# Tuning a two-helix minibinder against a WXG100 protein

The starting design is an 88-residue minibinder with two helices, both lying along a largely helical target, a WXG100 family type VII secretion target from a Chloroflexota bacterium.

Target sequence: MVSMPGLGDADACDRAAGDCDRAAQQLDGPIQSLSSVRGTVSSGWQGTAADSLGQSVQDRQKTLRQAQTDLRGAASSLRAAASQIRDAYRAQQQRQAQQRSSAALSH

Starting design: NPMTPGELLALLRKQKKILEKVAKILKDVIDDLDDAADKIKKVIKDNKGTLSKKTIKKLKKAAKELEEAIDEIKETRKAVKKIAKALP

Computed backbone of the complex, before any changes:
């Protein structure tokens, strides 16, 4: 199997992008669990301490959603990088074929 | 316009920094949710004689749900750190 420089890097970027998307998806469960906790605390406990804890859980939920956005943004950037690497590889392959044709005609 | 090799390296390093920031954010969330779980357990312990059985059951369920969420976030943080380590 012949591997050109750059194709392995593009595959690695695509794998990293997929892993970022899976990590973002893994946060869906915790986000939903925090919604359940907020509901339970608000219905089962009263007072300033309960309100403060409920607000803290809500703030952490918002932070998890931002982490999901950041992970999905990184995945998109890594896929764009993979596409650029593959375009550069194809352009180099075309130039090398042109060089071989030009060299053959010179003889 | 195709990226130069330097522009590509800068883009990958930027993604590494974003992922390292996410891992730090997830650690801060874990720590804060651990504190929240501890506060719920302390409320149960300190008010056992005054809280209804129904309220105690609800609060125990909430603490357990927090602990399970924390474990899932820890696993996600490990995955994010592994991705960041793979970038230049």
């Amino acid at each position: 199997m012949v591997s050109m420089p750059g194709l392995g890097d593009a595959d690695a970027c695509d794998r990293a992008a997929g892993d970022c998307d899976r990590a973002a998806q893994q946060l869906d469960g915790p986000i939903q669990s925090l919604s359940s906790v907020r509901g339970t605390v608000s219905s089962g406990w009263q007072g300033t301490a309960a309100d403060s804890l409920g607000q803290s859980v809500q703030d952490r939920q918002k932070t998890l959603r931002q982490a999901q956005t950041d992970l999905r943004g990184a995945a998109s950037s890594l896929r764009a990088a993979a596409s650029q690497i593959r375009d550069a590889y194809r352009a180099q392959q075309q130039r090398q074929a042109q060089q071989r044709s030009s060299a053959a005609l010179s003889h | 316009n195709p990226m130069t090799p330097g522009e590509l390296l800068a883009l990958l390093r930027k993604q590494k920094k974003i992922l390292e920031k996410v891992a730090k954010i997830l650690k801060d969330v874990i720590d804060d949710l651990d504190d929240a779980a501890d506060k719920i357990k302390k409320v149960i312990k300190d008010n056992k004689g005054t809280l209804s059985k129904k309220t105690i059951k609800k609060l125990k369920k909430a603490a357990k749900e927090l602990e399970e969420a924390i474990d899932e976030i820890k696993e996600t943080r490990k995955a994010v750190k592994k991705i960041a380590k793979a970038l230049p």

The binder's first helix runs from the target's Ile85 and Leu78, past Leu71 and Arg60, to Trp45. The second returns by way of the target's Val37, Pro30 and Cys20. Most contacts are hydrophobic, with a few polar links among them.

Every structure and binding verdict here comes from computation, with no experiment behind it. Each step mutates the incumbent, the best binder so far, and is compared with it.

## Step 1

Is leucine 19 to phenylalanine a mutation I'd regret ordering?

Result: Probably; predicted binding gets much worse. In the first helix, Leu19 rests against the target's Cys20. With phenylalanine the binder docks differently, and the ring lands on the target's Leu34, Val37 and Val57. The original site may be too tight for an aromatic ring.

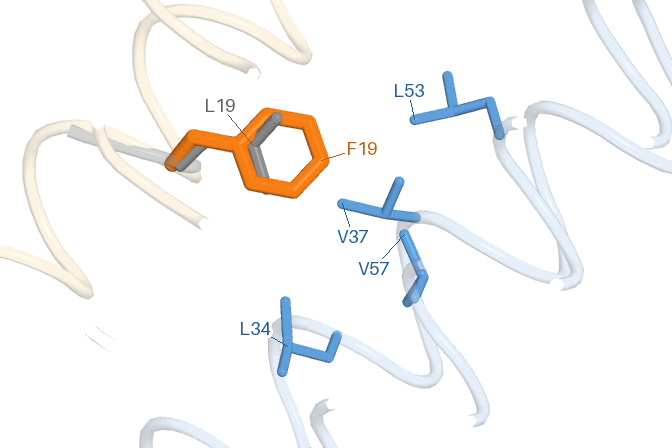
Leucine 19 to phenylalanine near target Leu34, Val37 and Val57, with the old binder overlaid on the new pose (old side chain gray, new orange, target blue). The close-ups each come from a single predicted structure, whose polar contacts are dashed; a bond that most other predictions lack is treated as absent in the text.

## Step 2

Is predicted binding worse or better with glutamine 15 to valine?

Result: Better, and this design becomes the incumbent. Gln15, in the first helix, lies against the target's Ser77 and Leu78. Valine keeps Leu78 and trades the serine for Ala74, so a compact hydrophobic group seems to suit this patch better than a long polar one. The binder also gains a backbone hydrogen bond from Met3 to target Gln84, and its Val22 reaches target Asp70.

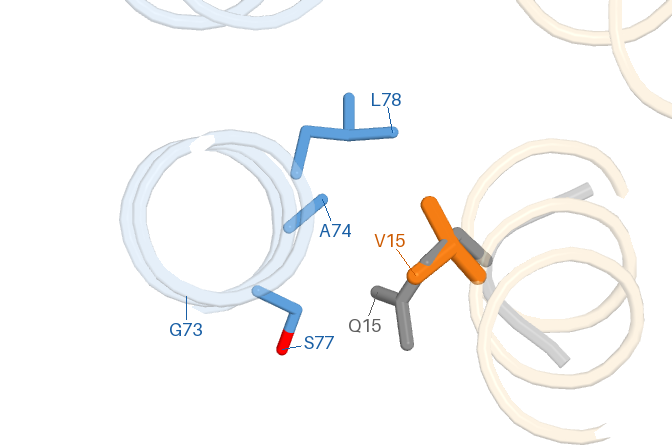
Glutamine 15 to valine beside target Ala74, Ser77 and Leu78.

## Step 3

True or false: with isoleucine 83 to leucine, predicted binding falls below the incumbent's.

Result: True, and by a wide margin. Near the end of the second helix, leucine keeps isoleucine's contacts with target Asp19 and Cys20 and adds Ala16. But despite gains around target Asp70, the binder's Val15, Leu19 and Val80 each lose a contact. Moving the side chain's branch point may disturb the surrounding fit.

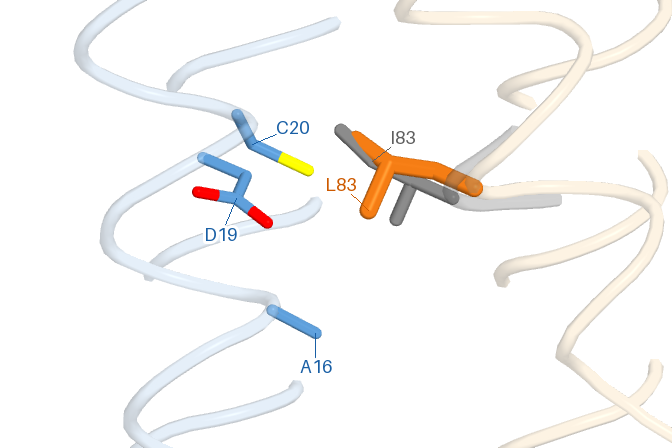
Isoleucine 83 to leucine beside target Ala16, Asp19 and Cys20.

## Step 4

Would I regret ordering leucine 33 to tyrosine?

Result: Probably; modelled binding is far weaker. Leu33, in the first helix, sits against target Leu34 and Arg60. Tyrosine gives up Leu34 and hydrogen bonds to target Ser56 and the backbone of Val57. Meanwhile, the binder's Asp32 loses its packing against Arg60, and its Ala36 and Lys39 leave target Leu53. The new bonds apparently cannot pay for the disruption a larger side chain causes.

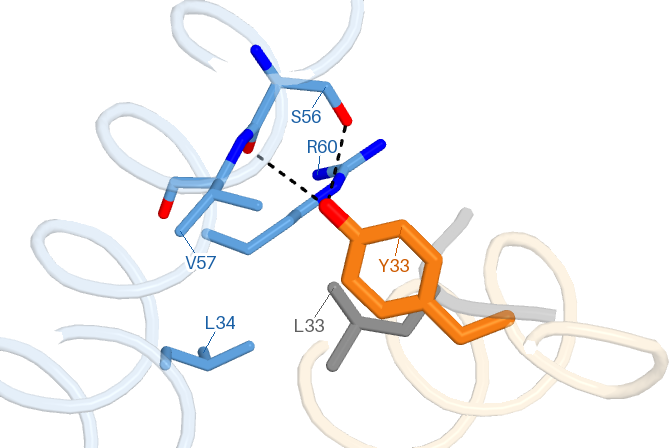
Leucine 33 to tyrosine among target Leu34, Ser56, Val57 and Arg60.

## Step 5

Is predicted binding worse or better with leucine 12 to phenylalanine plus leucine 26 to methionine?

Result: Worse. Both sit in the first helix. Phe12 makes firmer contact with target Cys13 and Leu78 than leucine does, while Met26 only grazes target Leu27, which Leu26 meets squarely. The binder also loses Met3's hydrogen bond and Val15's contact with target Ala74. Neither mutation can be blamed separately.

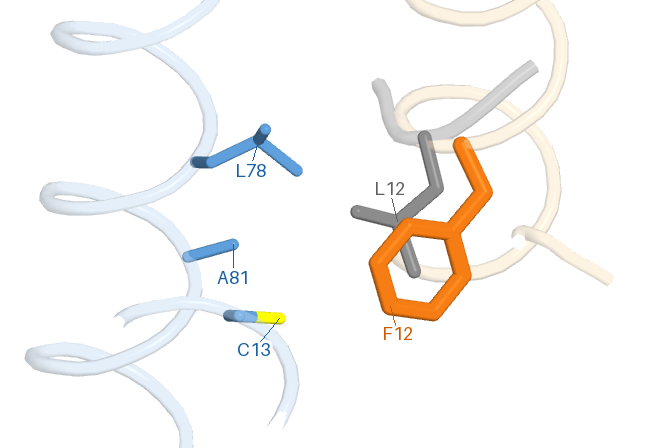
Leucine 12 to phenylalanine near target Cys13, Leu78 and Ala81.

## Step 6

True or false: with lysine 21 to methionine and glutamate 65 to alanine, the binder is expected to bind less well.

Result: True, far less well. Position 21, in the first helix, makes no lasting target contact as either residue. Glu65, in the second, hydrogen bonds to target Ser36, which an alanine side chain cannot do. The binder repositions, putting Ala65 against target Ala74. The lost bond is a suspect, though two things change at once.

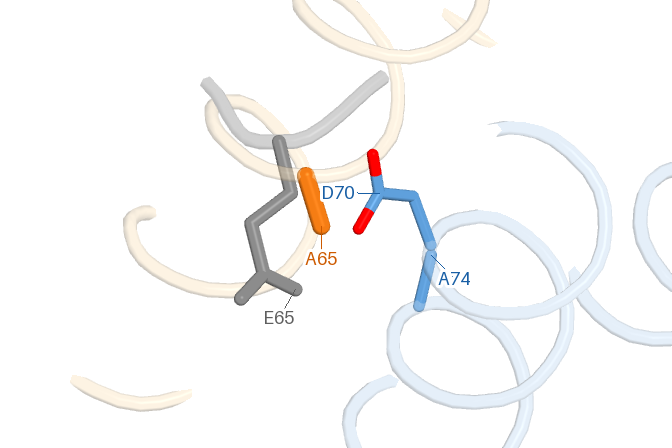
Glutamate 65 to alanine near target Asp70 and Ala74, with the old binder overlaid on the new pose.

## Step 7

Is threonine 76 to valine something I'd regret ordering?

Result: Not really; predicted binding is about the same, so the incumbent stays. In the second helix, Thr76 touches target Ala23 and Leu27 and hydrogen bonds to Gln26. Valine, similar in shape but without the hydroxyl, nestles against all three. Shape seems to matter more here than the hydrogen bond.

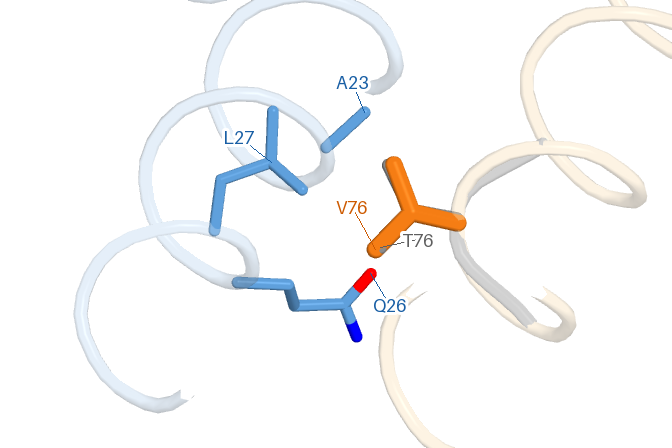
Threonine 76 to valine beside target Ala23, Gln26 and Leu27.

## Step 8

Does alanine 69 to leucine make predicted binding worse or better?

Result: Neither; it is essentially unchanged, and alanine stays. This second-helix position faces target Pro30, and leucine extends to Ser33 and Leu34 as well. There appears to be room for a larger side chain, but filling it brings no clear reward.

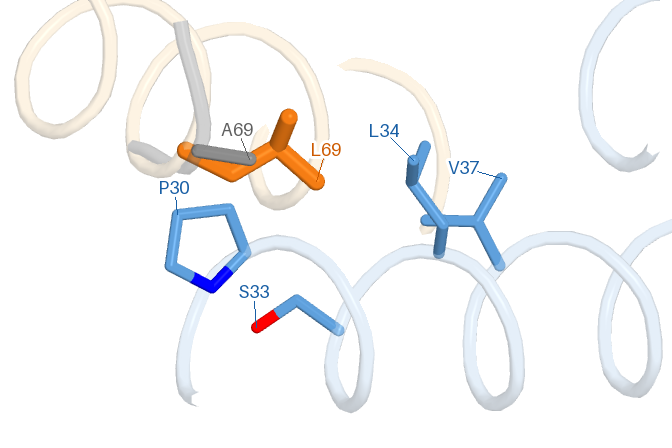
Alanine 69 to leucine near target Pro30, Ser33 and Leu34.

## Step 9

True or false: glycine 6 to serine weakens predicted binding.

Result: False; it holds about level, and the mutation is not kept. Neither residue, early in the first helix, engages the target consistently, which probably explains the indifference.

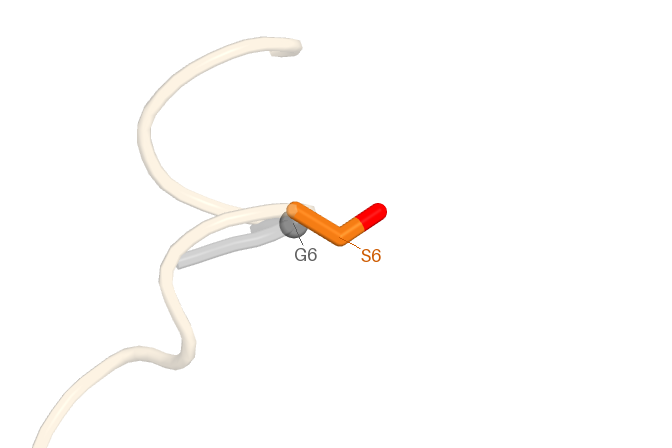
Glycine 6 to serine, with no target residue close enough to draw.

## Step 10

Would I regret ordering glutamate 65 to methionine?

Result: Probably; computed binding drops sharply. The hydrogen bond to target Ser36 disappears, and the binder settles into another pose, with Met65 against target Gly73 and Ala74. This time the mutation acts alone. Methionine is long and flexible like glutamate, which suggests that the polar tip is what counts.

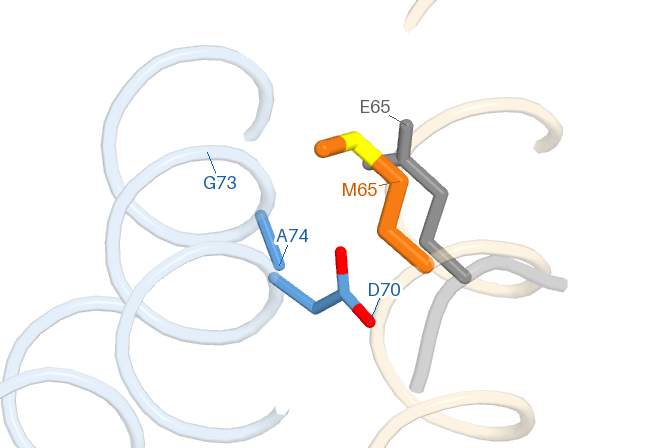
Glutamate 65 to methionine near target Gly73 and Ala74, with the old binder overlaid on the new pose.

## Step 11

Is predicted binding worse or better with leucine 26 to phenylalanine plus leucine 33 to valine?

Result: Much worse. Phe26 keeps target Leu27 and adds Leu64 and Ala67, while Val33 retains target Leu34 and Arg60. Farther along, the binder's Val22 loses target Asp70 and its Val80 loses target Leu71. The ring might be wedging the helices away from the target, but the smaller residue at 33 could also contribute.

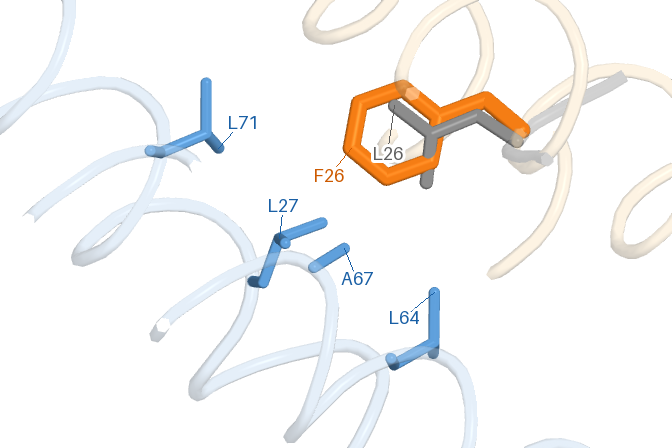
Leucine 26 to phenylalanine among target Leu27, Leu64, Ala67 and Leu71.

## Step 12

True or false: with proline 5 to lysine and threonine 55 to alanine, predicted binding no longer matches the incumbent's strength.

Result: False; it is predicted to bind better, and both mutations carry forward. Pro5, at the start of the first helix, has no regular partner. Lys5 lies along the target's Ser3, Met4 and Pro5 and forms a backbone-to-backbone hydrogen bond with Ser3. Proline lacks a backbone NH and restricts the chain, so replacing it may help the two ends pair.

Nearby, the binder's Pro2 gains target Met4, its Met3 moves from target Gln84 to Ala81, and its Leu8 trades target Ala81 for Asp9. In the second helix, Ala55 touches target Gly44 just as threonine does. The visible changes cluster around Lys5, but neither mutation is tested alone.

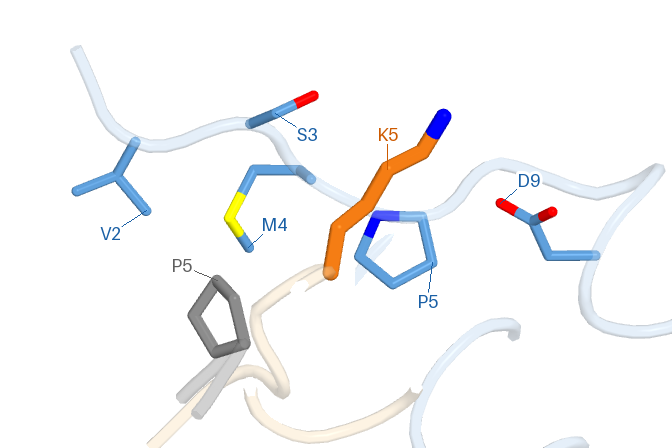
Proline 5 to lysine beside target Ser3, Met4 and Pro5.

## Step 13

Is leucine 87 to methionine an order I'd regret?

Result: Not really; expected binding hardly moves, and leucine stays. In the binder's tail, Leu87 has no stable target contact, and methionine merely brushes target Ala16 and Leu78. The position seems too peripheral to matter much.

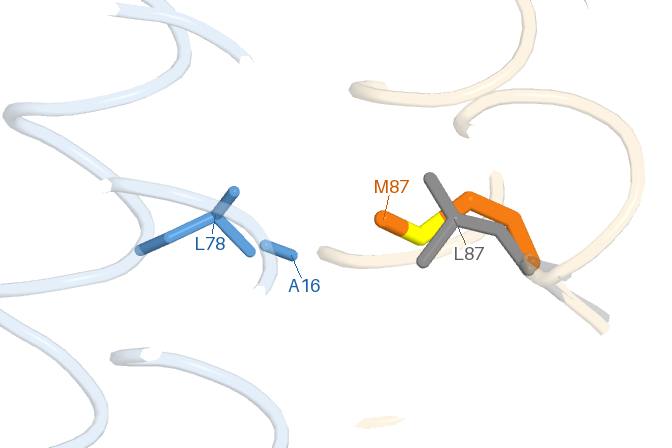
Leucine 87 to methionine near target Ala16 and Leu78.

## Step 14

Is modelled binding worse or better with glutamate 65 to isoleucine?

Result: Far worse. The incumbent's Glu65 bonds to target Ser36 and leans on Val37. Isoleucine keeps neither, ending up against target Asp70 and Ala74 in a different pose. Like alanine and methionine, it removes a polar anchor and may also make another docking arrangement more attractive.

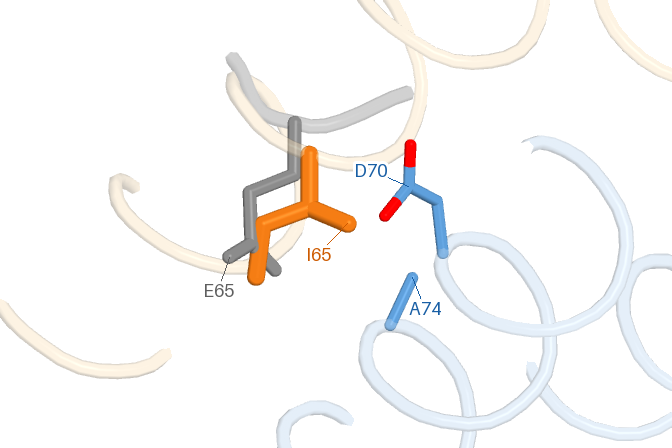
Glutamate 65 to isoleucine near target Asp70 and Ala74, with the old binder overlaid on the new pose.

## Step 15

True or false: isoleucine 40 to valine leaves predicted binding weaker than the incumbent's.

Result: True, much weaker. Late in the first helix, Ile40 presses against target Leu53, which valine, one carbon smaller, scarcely reaches. The binder's Ala36 also loses Leu53, and its Ala55 loses target Gly44. That one carbon seems to help seat this whole end of the binder.

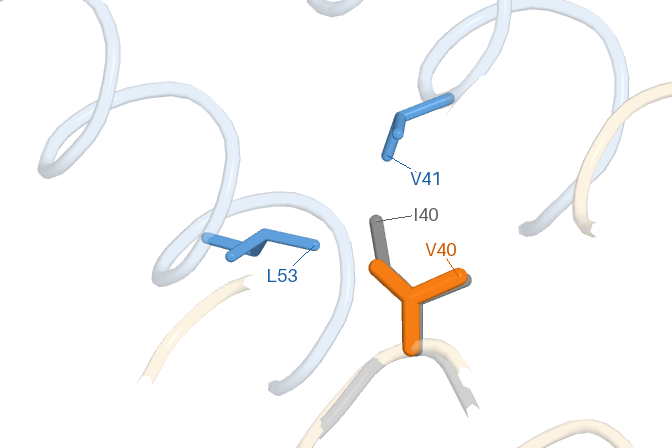
Isoleucine 40 to valine near target Val41 and Leu53.

## Step 16

Would I regret ordering isoleucine 25 to lysine together with glutamate 65 to isoleucine?

Result: Probably; predicted binding falls steeply. Ile25, in the first helix, only skims target Thr63. In the rearranged complex, Lys25 meets target Gln26 and Pro30, while Ile65 again sits by target Asp70 and Ala74. Ile65 alone is enough for a large loss, so all we learn about Lys25 is that it offers no rescue.

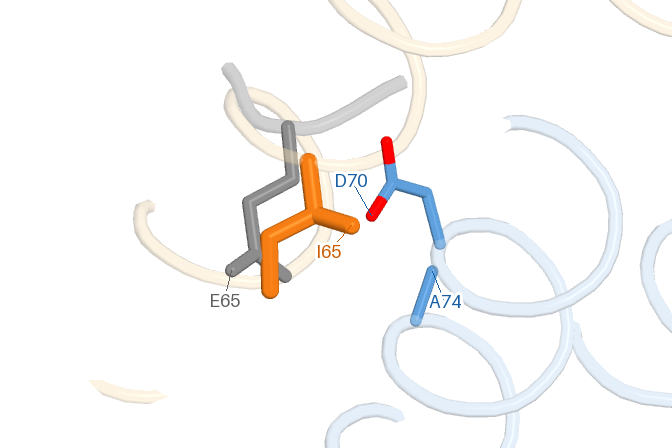
Glutamate 65 to isoleucine in the double mutant, near target Asp70 and Ala74, with the old binder overlaid on the new pose.

## Step 17

Is predicted binding worse or better with glutamate 72 to aspartate?

Result: Neither; it is about the same, and glutamate stays. Both residues touch target Pro30 from the second helix and carry the same charge, so the extra length appears dispensable.

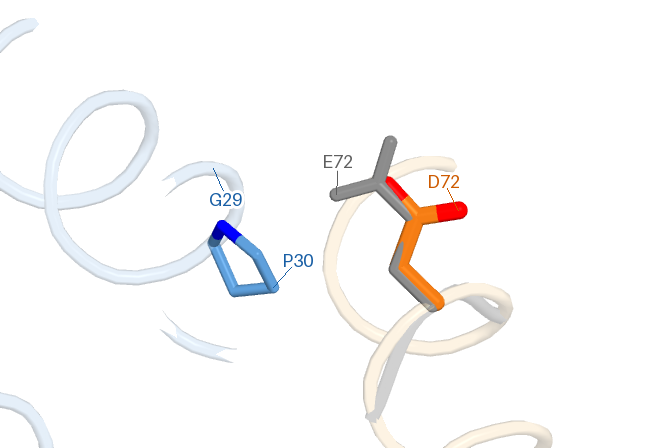
Glutamate 72 to aspartate beside target Gly29 and Pro30.

## Step 18

True or false: leucine 8 to alanine plus glutamate 72 to aspartate weakens predicted binding.

Result: True, greatly. Asp72 still touches target Pro30 and is neutral alone, which points to Ala8. In the first helix, Leu8 sits against target Pro5 and Asp9, whereas alanine makes only glancing contact with target Ile85. The pose shifts, the binder's Pro2 and Met3 lose contacts, and Lys5's backbone hydrogen bond goes. Leucine's bulk probably braces this end of the interface.

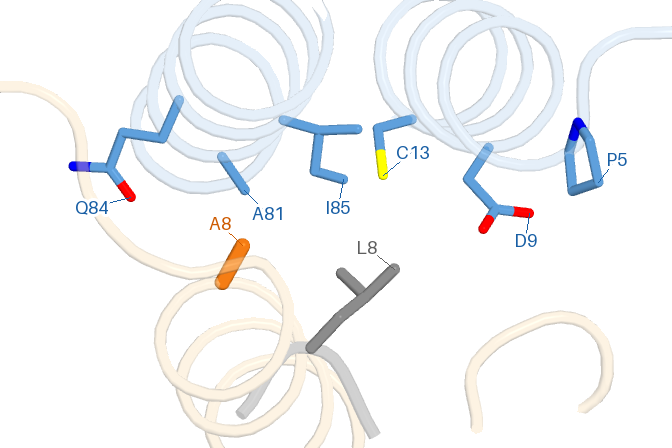
Leucine 8 to alanine near target Pro5, Asp9 and Ile85.

## What this target wants

The best design comes from step 12 and carries glutamine 15 to valine, proline 5 to lysine and threonine 55 to alanine. Its predicted binding is far better than the starting design's, and its interface is modelled with confidence.

Final design: NPMTKGELLALLRKVKKILEKVAKILKDVIDDLDDAADKIKKVIKDNKGTLSKKAIKKLKKAAKELEEAIDEIKETRKAVKKIAKALP

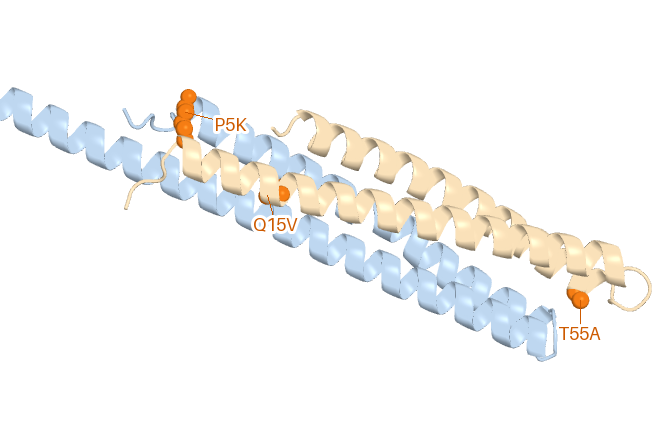
The final complex, with the target pale blue, the binder pale orange and the side chains that differ from the start as orange spheres.

The predictions favor well-fitted aliphatic side chains along the binder: Leu8 against target Pro5 and Asp9, compact Val15 against Leu78, Leu19 and Ile83 around Cys20, Leu33 against Leu34, and Ile40 against Leu53. Leu26 is worth retaining too, though it is only changed in pairs. The predictions also favor Lys5 with Ala55, a combination in which the binder's backbone pairs with the target's N-terminal loop.

Among polar residues, they favor keeping Glu65 opposite target Ser36, since every design with a nonpolar replacement docks elsewhere and scores far worse. The final model also has salt bridges from binder Asp32 to target Arg60 and from binder Lys21 to target Asp70, neither tested in isolation. Binder positions 6, 69, 72, 76 and 87 tolerate the substitutions tried.

The predictions argue against aromatic rings at binder positions 19 and 33, smaller side chains at 8 and 40, and even the swap to leucine at 83. On this target, preserving the fit of neighboring residues appears to matter more than adding contacts at any one position.